Student: The target is a bacterial PaaI family thioesterase.

Target sequence: MASSDNRRDSPLGHHLGFEPSVVDDEHAVQRLLIQPHHTNPTGAIHGGVIIALADNLATAMAGRANAGSAAEGKFMVGVDLHAVMLRNQQGGTITAESRVVRRGRRVTVIRTIVSGDDGKALAEVTTTHIPA

Starting minibinder: SVNYDGKTVEEAKEALRRDMPAILGVLNYLRRNAGDSSNAEELADLAEFARKALDKFGLEYDPDTNAIVVKPGADRELVRALIRDVLRDMRAQ

Here is the predicted structure of the unmutated complex.
Amino acid sequence: MASSDNRRDSPLGHHLGFEPSVVDDEHAVQRLLIQPHHTNPTGAIHGGVIIALADNLATAMAGRANAGSAAEGKFMVGVDLHAVMLRNQQGGTITAESRVVRRGRRVTVIRTIVSGDDGKALAEVTTTHIPA
Amino acid sequence: SVNYDGKTVEEAKEALRRDMPAILGVLNYLRRNAGDSSNAEELADLAEFARKALDKFGLEYDPDTNAIVVKPGADRELVRALIRDVLRDMRAQ
């Protein structure tokens, strides 16, 4: 992968219905309108859906965060994902916001907070990416 | 003061807050219906609507990445701040 394939729309994100993101090399935001198939039997949002939104956005951001660096254009491989699940909600809308925490020569660390309808964090997700 | 289409920053933010739900709805519709030749003219009209609506704010949609990006020459930090606030607040009062 010699181009910015990190940024390409993912089949999983398409299947789950992730809205168009707003993204650049330092900051990104993406929403998901929760549908029944995103929920567990209690109506709460499946934790995997929350994590998938965060990981999708962070992966796209990692490919933009290396613009202008020696790693520019290289695929950024996710090598770690750590999630803290804080809250949930019944349906509604969730919003992921990603920011670059560390932009090193070989390592990019991105933090993503997924918020619910009331603006409170549902999850905090940290991802680490390295050039392939 | 920074202006978008002759507006102050606060007026631009309010206009974006008002318009963004419709823009996202149209983009989602276009994405779901990509390749449906039965309504090709209507889909093209909606795509042009979304393009023009985003252009007012210095934005463009890239379907290959499913991303709205800031156009070259726009005030990137200002637009980023406006969009962050708007997307976070779209279901607030």
């Amino acid at each position: 992968m010699a181009s910015s394939d990190n940024r390409r729309d993912s089949p999983l994100g398409h299947h789950l219905g992730f809205e168009p993101s707003v993204v650049d090399d330092e900051h990104a935001v993406q929403r998901l309108l929760i549908q029944p198939h995103h929920t567990n039997p209690t109506g709460a949002i499946h934790g995997g859906v929350i994590i998938a939104l965060a990981d999708n956005l962070a992966t796209a951001m990692a490919g933009r965060a290396n613009a202008g660096s020696a790693a520019e254009g290289k695929f950024m491989v996710g090598v770690d994902l750590h999630a803290v699940m804080l809250r949930n909600q019944q349906g509604g809308t969730i919003t992921a916001e990603s920011r670059v925490v560390r932009r090193g020569r070989r390592v990019t660390v991105i933090r993503t907070i997924v918020s619910g309808d009331d603006g409170k964090a549902l999850a905090e997700v940290t991802t680490t990416h390295i050039p392939a | 003061s920074v202006n978008y289409d002759g507006k102050t920053v606060e007026e631009a933010k309010e206009a974006l807050r008002r318009d963004m739900p419709a823009i996202l709805g149209v983009l989602n519709y276009l994405r779901r219906n990509a390749g449906d030749s039965s309504n090709a003219e209507e889909l093209a009209d909606l795509a042009e609507f979304a393009r023009k609506a985003l252009d007012k704010f210095g934005l463009e949609y890239d379907p290959d990445t499913n991303a709205i990006v800031v156009k070259p020459g726009a005030d990137r930090e200002l637009v980023r701040a406006l969009i962050r606030d708007v997307l976070r607040d779209m279901r607030a009062q």

Tutor: Every structure and outcome here comes from computed predictions of the interface, not from measurement.

Student: Binder L87, in helix 3, rests against target V22 and V29. What does L87F do?

Tutor: Predicted binding is stronger, and this variant becomes the reference. F87 keeps both valines and also reaches target R31. The larger ring probably covers this nonpolar patch of the target's sheet more fully.

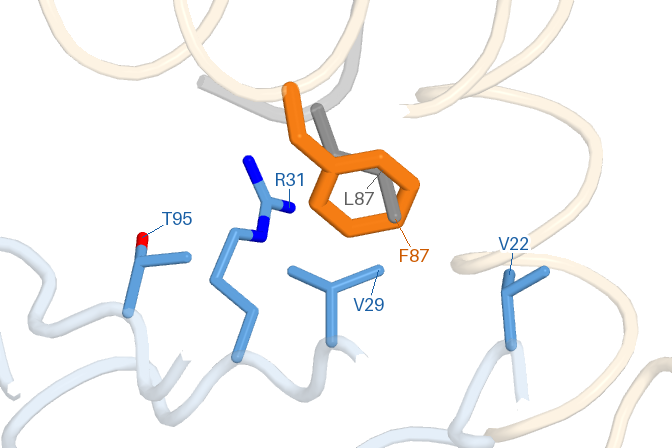
L87F, with the old side chain gray, the new one orange, and target V22, V29, R31 and T95 blue. Only one of the repeated predictions is pictured each time, with dashes for its possible hydrogen bonds; only those that persist from model to model count as bonds in the text.

Student: I68, in strand 2, touches target P20 and V22 and pairs its backbone with S21 and V23. R80, in helix 3, forms a salt bridge with target D24 and touches E26. What about I68A/R80H?

Tutor: That is a predicted loss. A68 keeps the backbone pairing but loses target P20, while H80 meets target V22, V23 and H27 and hydrogen-bonds to D24. Reduced nonpolar bulk or the missing charge pair could be responsible.

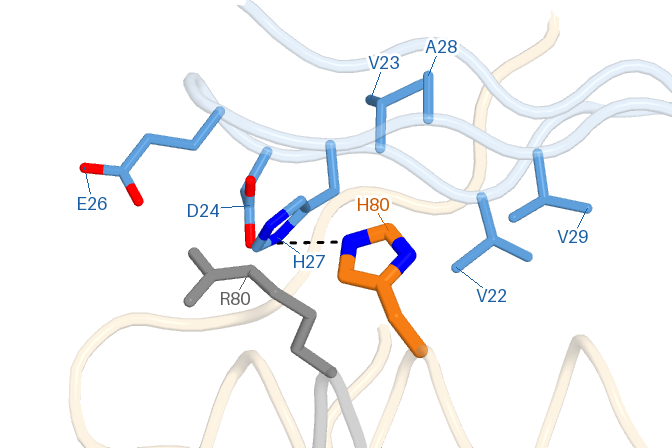
R80H beside target V22, V23, D24, E26 and H27.

Student: I83, in helix 3, touches target V22, whereas V70 in strand 2 and D85 in helix 3 have no lasting contact. How does V70R/I83L/D85E fare?

Tutor: It gives a predicted gain, and all three replacements carry forward. L83 touches target D24 as well as V22, R70 grazes target V23, and E85 stays off the interface. A better fit at 83 or positive charge near the target's acidic residues may help, but neither is isolated.

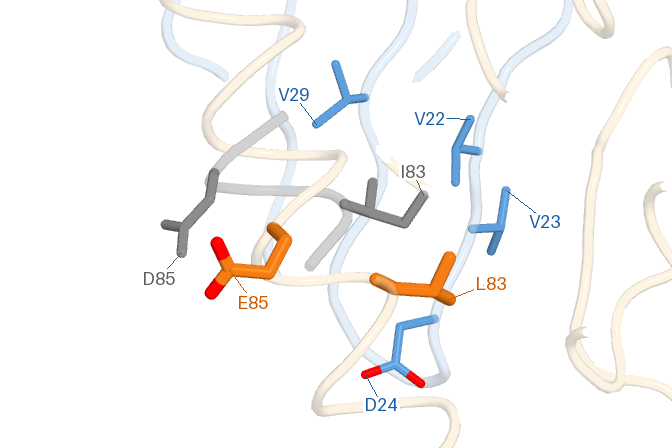
I83L and D85E with target V22, V23, D24 and V29.

Student: Binder A22 and L30, in helix 1, make no regular contact with the target. What happens with A22K/L30I?

Tutor: The pair is predicted to be advantageous and joins the reference. Neither new residue engages the target, though binder T65 gains a hydrogen bond to target R64. Any effect is presumably indirect, and the contacts do not establish its cause.

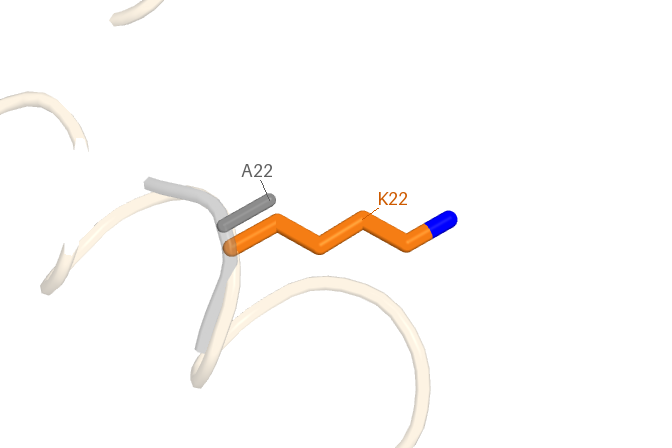
A22K, with no target residue close enough to show.

Student: Binder R31, in helix 1, forms a salt bridge with target D9 and leans on H14. M90, in helix 3, touches target V22, V29 and R31, and terminal Q93 brushes target D117. And R31H/M90Y/Q93N?

Tutor: Predicted binding is much weaker. H31 retains target H14 without the salt bridge, Y90 trades target V22 for T95, and N93 still brushes D117. A rigid tyrosine may fit the valine patch less well than flexible methionine, though the replacements cannot be separated.

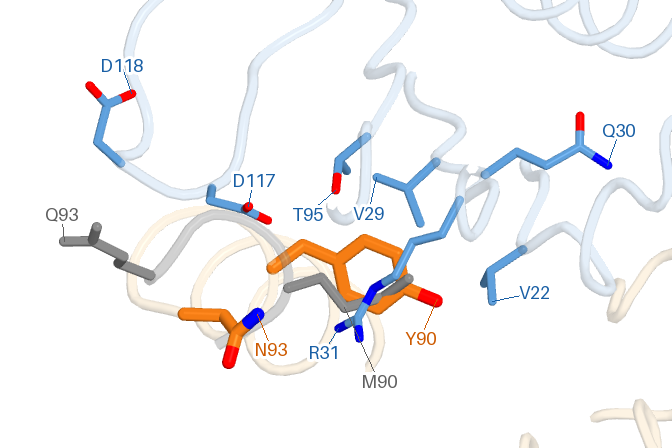
M90Y and Q93N with target V22, V29, R31, T95 and D117.

Student: Binder R70 only skims target V23 and D25. What follows from R70G?

Tutor: A large predicted loss. G70 has no stable contact, and binder R80 loses its packing and salt bridge with target D24. The faint contacts of R70 hardly explain so much, so glycine may be loosening the strand that pairs with the target.

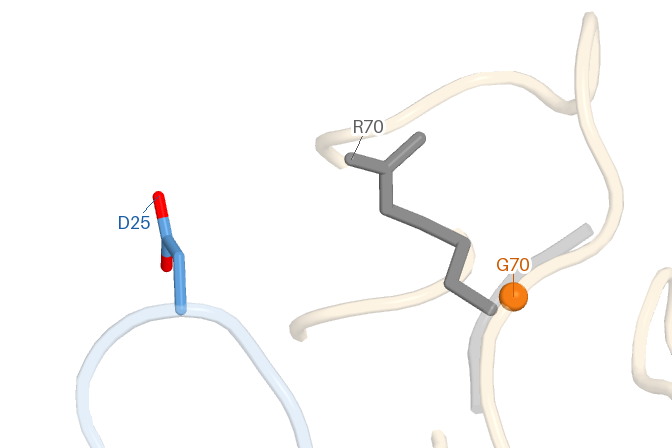
R70G near target D25.

Student: R80 now forms salt bridges with target D24 and D25, Q93 grazes target D117, and F49 in helix 2 is off the interface. How about F49V/R80E/Q93N?

Tutor: It is predicted to be damaging. E80 loses both bridges and puts negative charge near target D25, while N93 grazes target G119. Repulsion is a plausible cause, although shrinking F49 could also disturb the binder's fold.

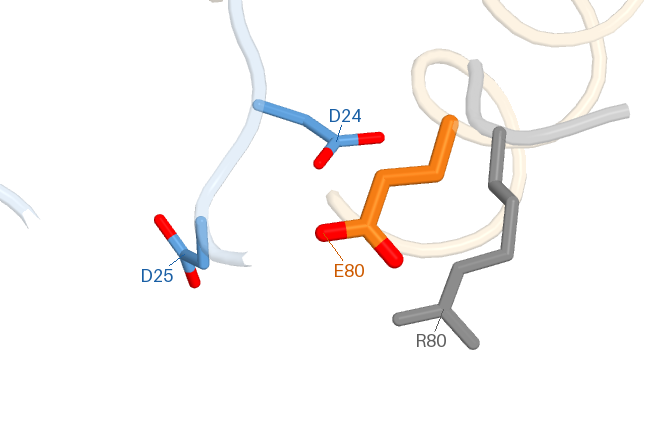
R80E with target D24 and D25.

Student: What does R31N do alone, given that this binder arginine contacts target D9 and H14?

Tutor: It is predicted to be tolerated, and the reference stays as it is. N31 only brushes target H14 and P20, and the binder's D64 and T65 lose contacts too. Apparently the salt bridge to D9 is dispensable.

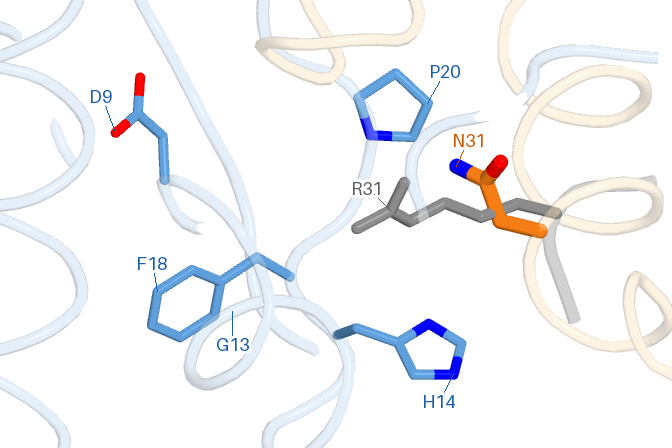
Binder R31N with target D9, H14, F18 and P20.

Student: N66, in strand 2, touches target D9 and P20 and hydrogen-bonds to S21 and the F18 backbone. F87 now lies against target V22, D24, H27 and V29. What about N66K/F87M?

Tutor: Predicted binding is far weaker. K66 keeps its backbone pairing with target S21 but loses F18 and P20, and M87 exchanges target D24 for A28. Lysine probably cannot reproduce the short amide's hydrogen-bond geometry, and removing the ring at 87 may add to the cost.

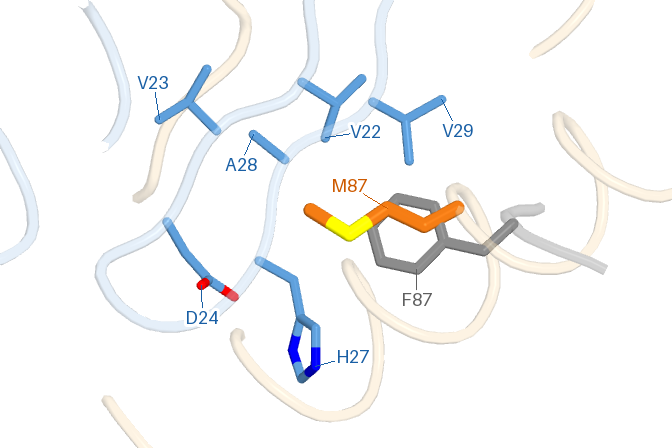
F87M among target V22, D24, H27, A28 and V29.

Student: Neither D45 in helix 2 nor A92 near the binder's end holds a target contact. Does D45R/A92S matter?

Tutor: Predicted binding is essentially unchanged, so the pair is not kept. Both positions remain off the interface, which probably explains the tolerance. The hydrogen bond from binder T65 to target R64 disappears without evident cost.

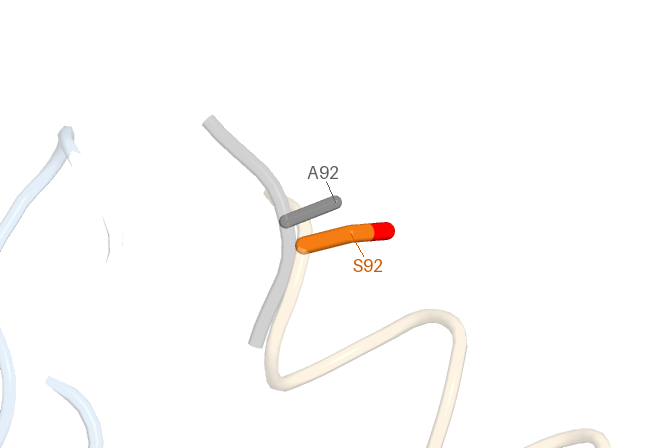
A92S, with no target residue within drawing range.

Student: R76, in helix 3, has a salt bridge to target D25, and F87 covers the patch around target V22 and V29. What comes of R76K/F87E?

Tutor: The predicted loss is large. K76 preserves the bridge. E87 hydrogen-bonds to target H27 but leaves V22 and sits near the like-charged D24. That suggests the main problem is a carboxylate on a nonpolar patch with an acidic rim.

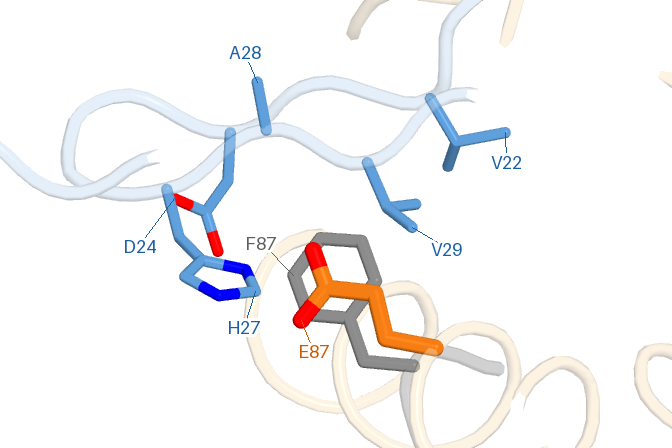
F87E with target V22, D24, H27 and V29.

Student: N66 bonds to the backbone of target F18, and F87 spans target V22, D24, H27 and V29. How does N66Y/F87L compare?

Tutor: It is predicted to be strongly damaging. Y66 touches target D9, E19 and P20 but lacks the F18 hydrogen bond, and L87 loses target D24. Leucine reverses an earlier predicted gain, while tyrosine's bulk is probably a poor substitute for a well-placed amide.

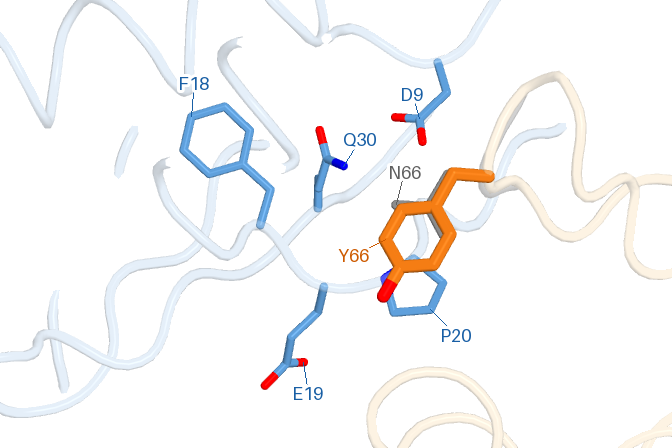
N66Y beside target D9, F18, E19 and P20.

Student: R70 lightly contacts target V23 and D25, and R80 pairs with target D24 and D25. What about R70D/R80S?

Tutor: Binding is predicted to be much weaker. D70 makes no lasting contact, and S80 scarcely reaches D24. Removing two positive charges and adding a negative one likely suits this acidic stretch poorly, though each replacement's share is unknown.

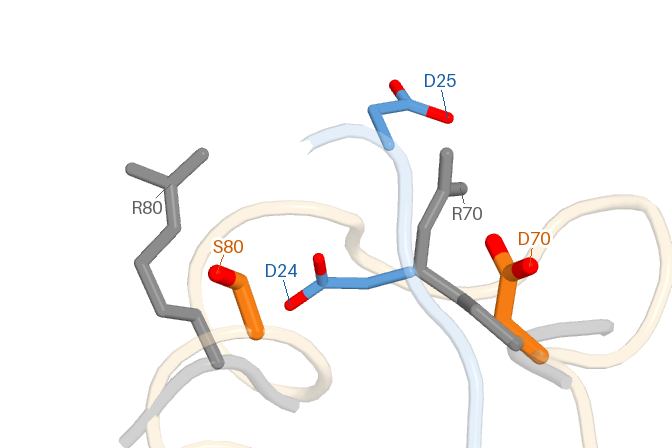
R80S and R70D with target D24 and D25.

Student: T65, in the loop before strand 2, touches target R7 and hydrogen-bonds to target R64. And T65S?

Tutor: Predicted binding stays about level, and the reference keeps threonine. S65 makes both contacts, suggesting that threonine's extra methyl group contributes little.

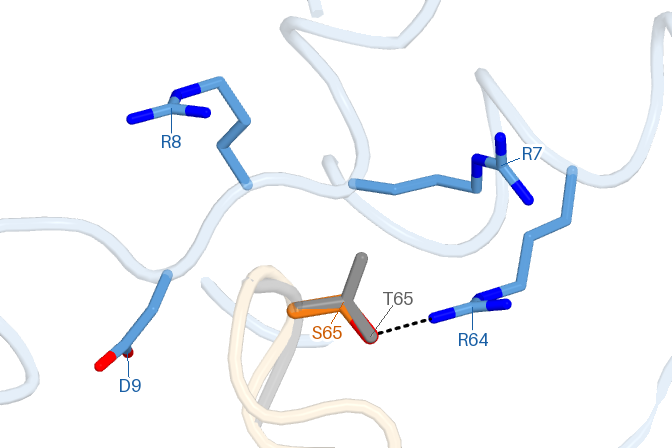
T65S near target R7, R8, D9 and R64.

Student: Binder R31 meets target D9 and H14, while M90 rests on target V22, V29 and R31. What does R31E/M90E do?

Tutor: It brings a large predicted loss, and the binder shifts on the target. E31 hydrogen-bonds to target H14 but has no bridge to D9, and E90 disengages. Since R31N is tolerated, lost packing at 90 is the likelier cause, although an acid at 31 may contribute.

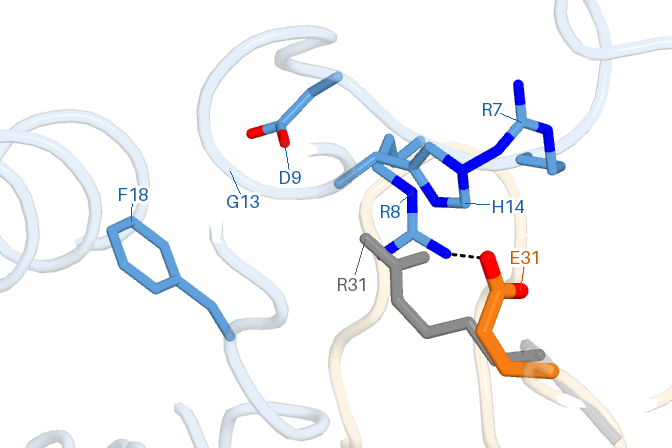
Binder R31E with target R7, D9, H14 and F18.

Student: Binder L83 sits against target V22 and D24. How does L83M fare?

Tutor: Predicted binding is weaker. M83 adds a contact with target V23, but binder R80 loses its packing and salt bridge with D24. The longer side chain may unsettle that neighbouring charge pair.

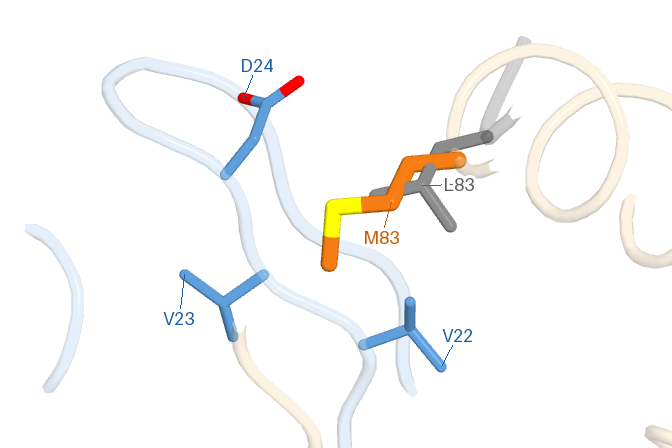
L83M beside target V22, V23 and D24.

Student: What about M90D alone, replacing the methionine that touches target V22, V29 and R31?

Tutor: That is predicted to be damaging. D90 holds no target contact, and the salt bridges from binder R80 to target D24 and binder R91 to target E97 vanish. Aspartate seems too short and polar to cover the valines.

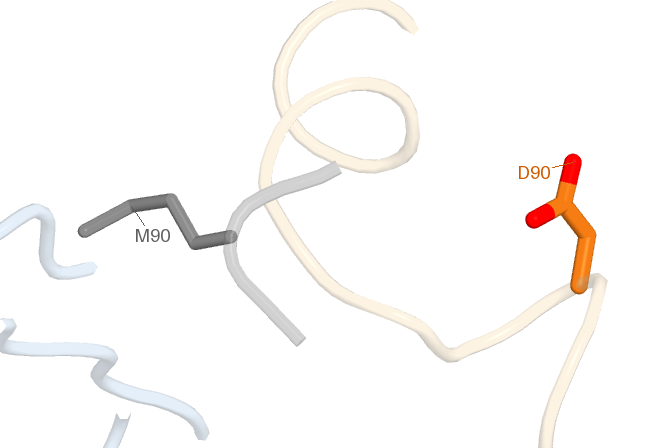
M90D, with the old binder overlaid on the new pose and no target residue near enough to show.

Student: Y61, in strand 1, touches target P20. T65 contacts target R7 and R64, and N66 engages target D9, F18, P20 and S21. What happens with Y61V/T65Q/N66T?

Tutor: Predicted binding is far weaker. V61 and Q65 lose touch with the target, and T66 retains only its backbone pairing with S21. No single replacement can be blamed, but strand pairing seems to need the surrounding side-chain contacts.

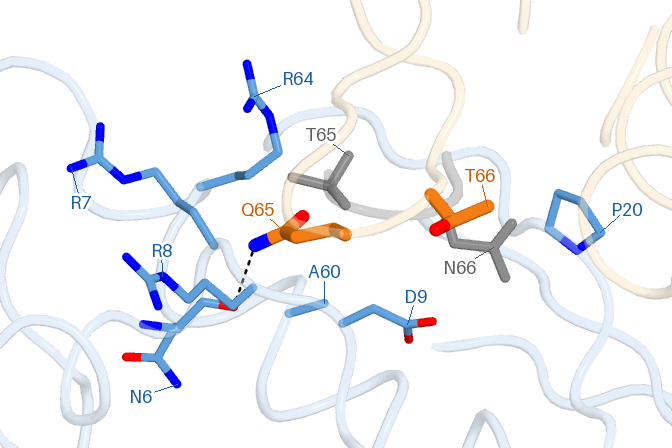
N66T and T65Q with target R7, D9, P20 and R64.

Student: V69, in strand 2, touches target V23, R76 pairs with target D25, and F87 covers the valine patch. And V69Y/R76K/F87E?

Tutor: The result is a large predicted loss. Y69 adds target R64, but K76 loses D25. E87 hydrogen-bonds to target H27, leaves both valines and approaches the like-charged E97. Both variants with F87E fare badly, which makes it a likely cause, though both also contain R76K.

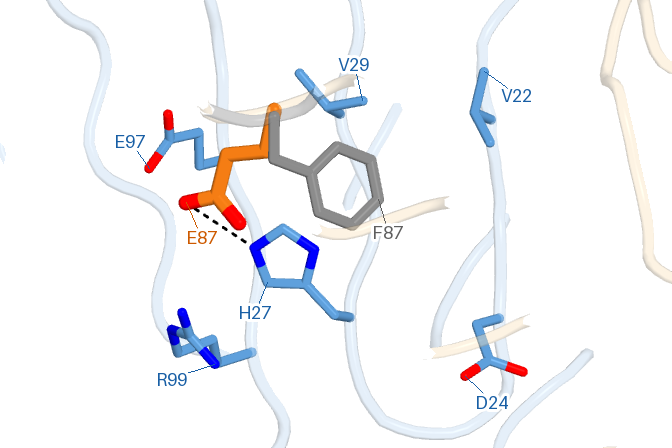
F87E with target V22, D24, H27, V29 and E97.

Student: Which design is best overall?

Tutor: The reference carrying A22K/L30I/V70R/I83L/D85E/L87F, whose predicted binding is much stronger than the starting design's and whose interface is modelled with confidence.

Final sequence: SVNYDGKTVEEAKEALRRDMPKILGVLNYIRRNAGDSSNAEELADLAEFARKALDKFGLEYDPDTNAIVRKPGADRELVRALLREVFRDMRAQ

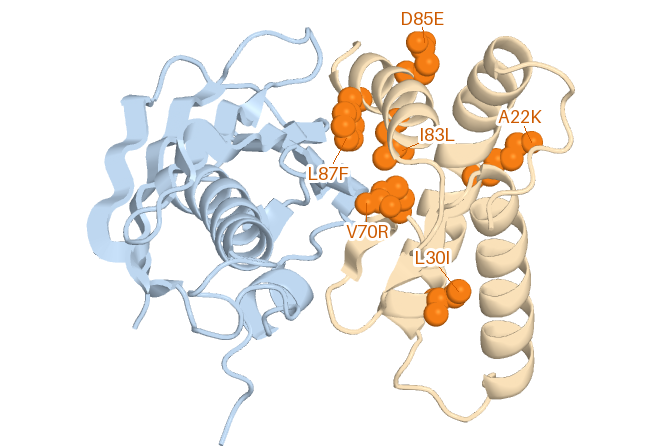
The final complex, with the target pale blue, the binder pale orange, and side chains that differ from the start as orange spheres.

Student: What does this target want from a binder?

Tutor: The predictions favor a strand that pairs with target S21 and V23 through binder positions 66 and 68. Asparagine at 66 also bonds to the target's F18 backbone, isoleucine at 68 covers target V22, and binder L24, L27 and Y61 surround target P20. The evidence for 61, 66 and 68 comes from combined replacements, so those preferences are less certain.

Along helix 3, they favor nonpolar side chains over the patch formed by target V22 and V29: leucine at 83, phenylalanine at 87 and methionine at 90. Beside it, arginines at 70, 76 and 80 suit target D24 and D25. There is more freedom elsewhere in the binder, with asparagine tolerated at 31, serine at 65, and D45R/A92S away from the interface.

The predictions argue against acidic residues at binder positions 80, 87 and 90, glycine at 70, methionine at 83, and replacements at 66 that give up the hydrogen bond to target F18.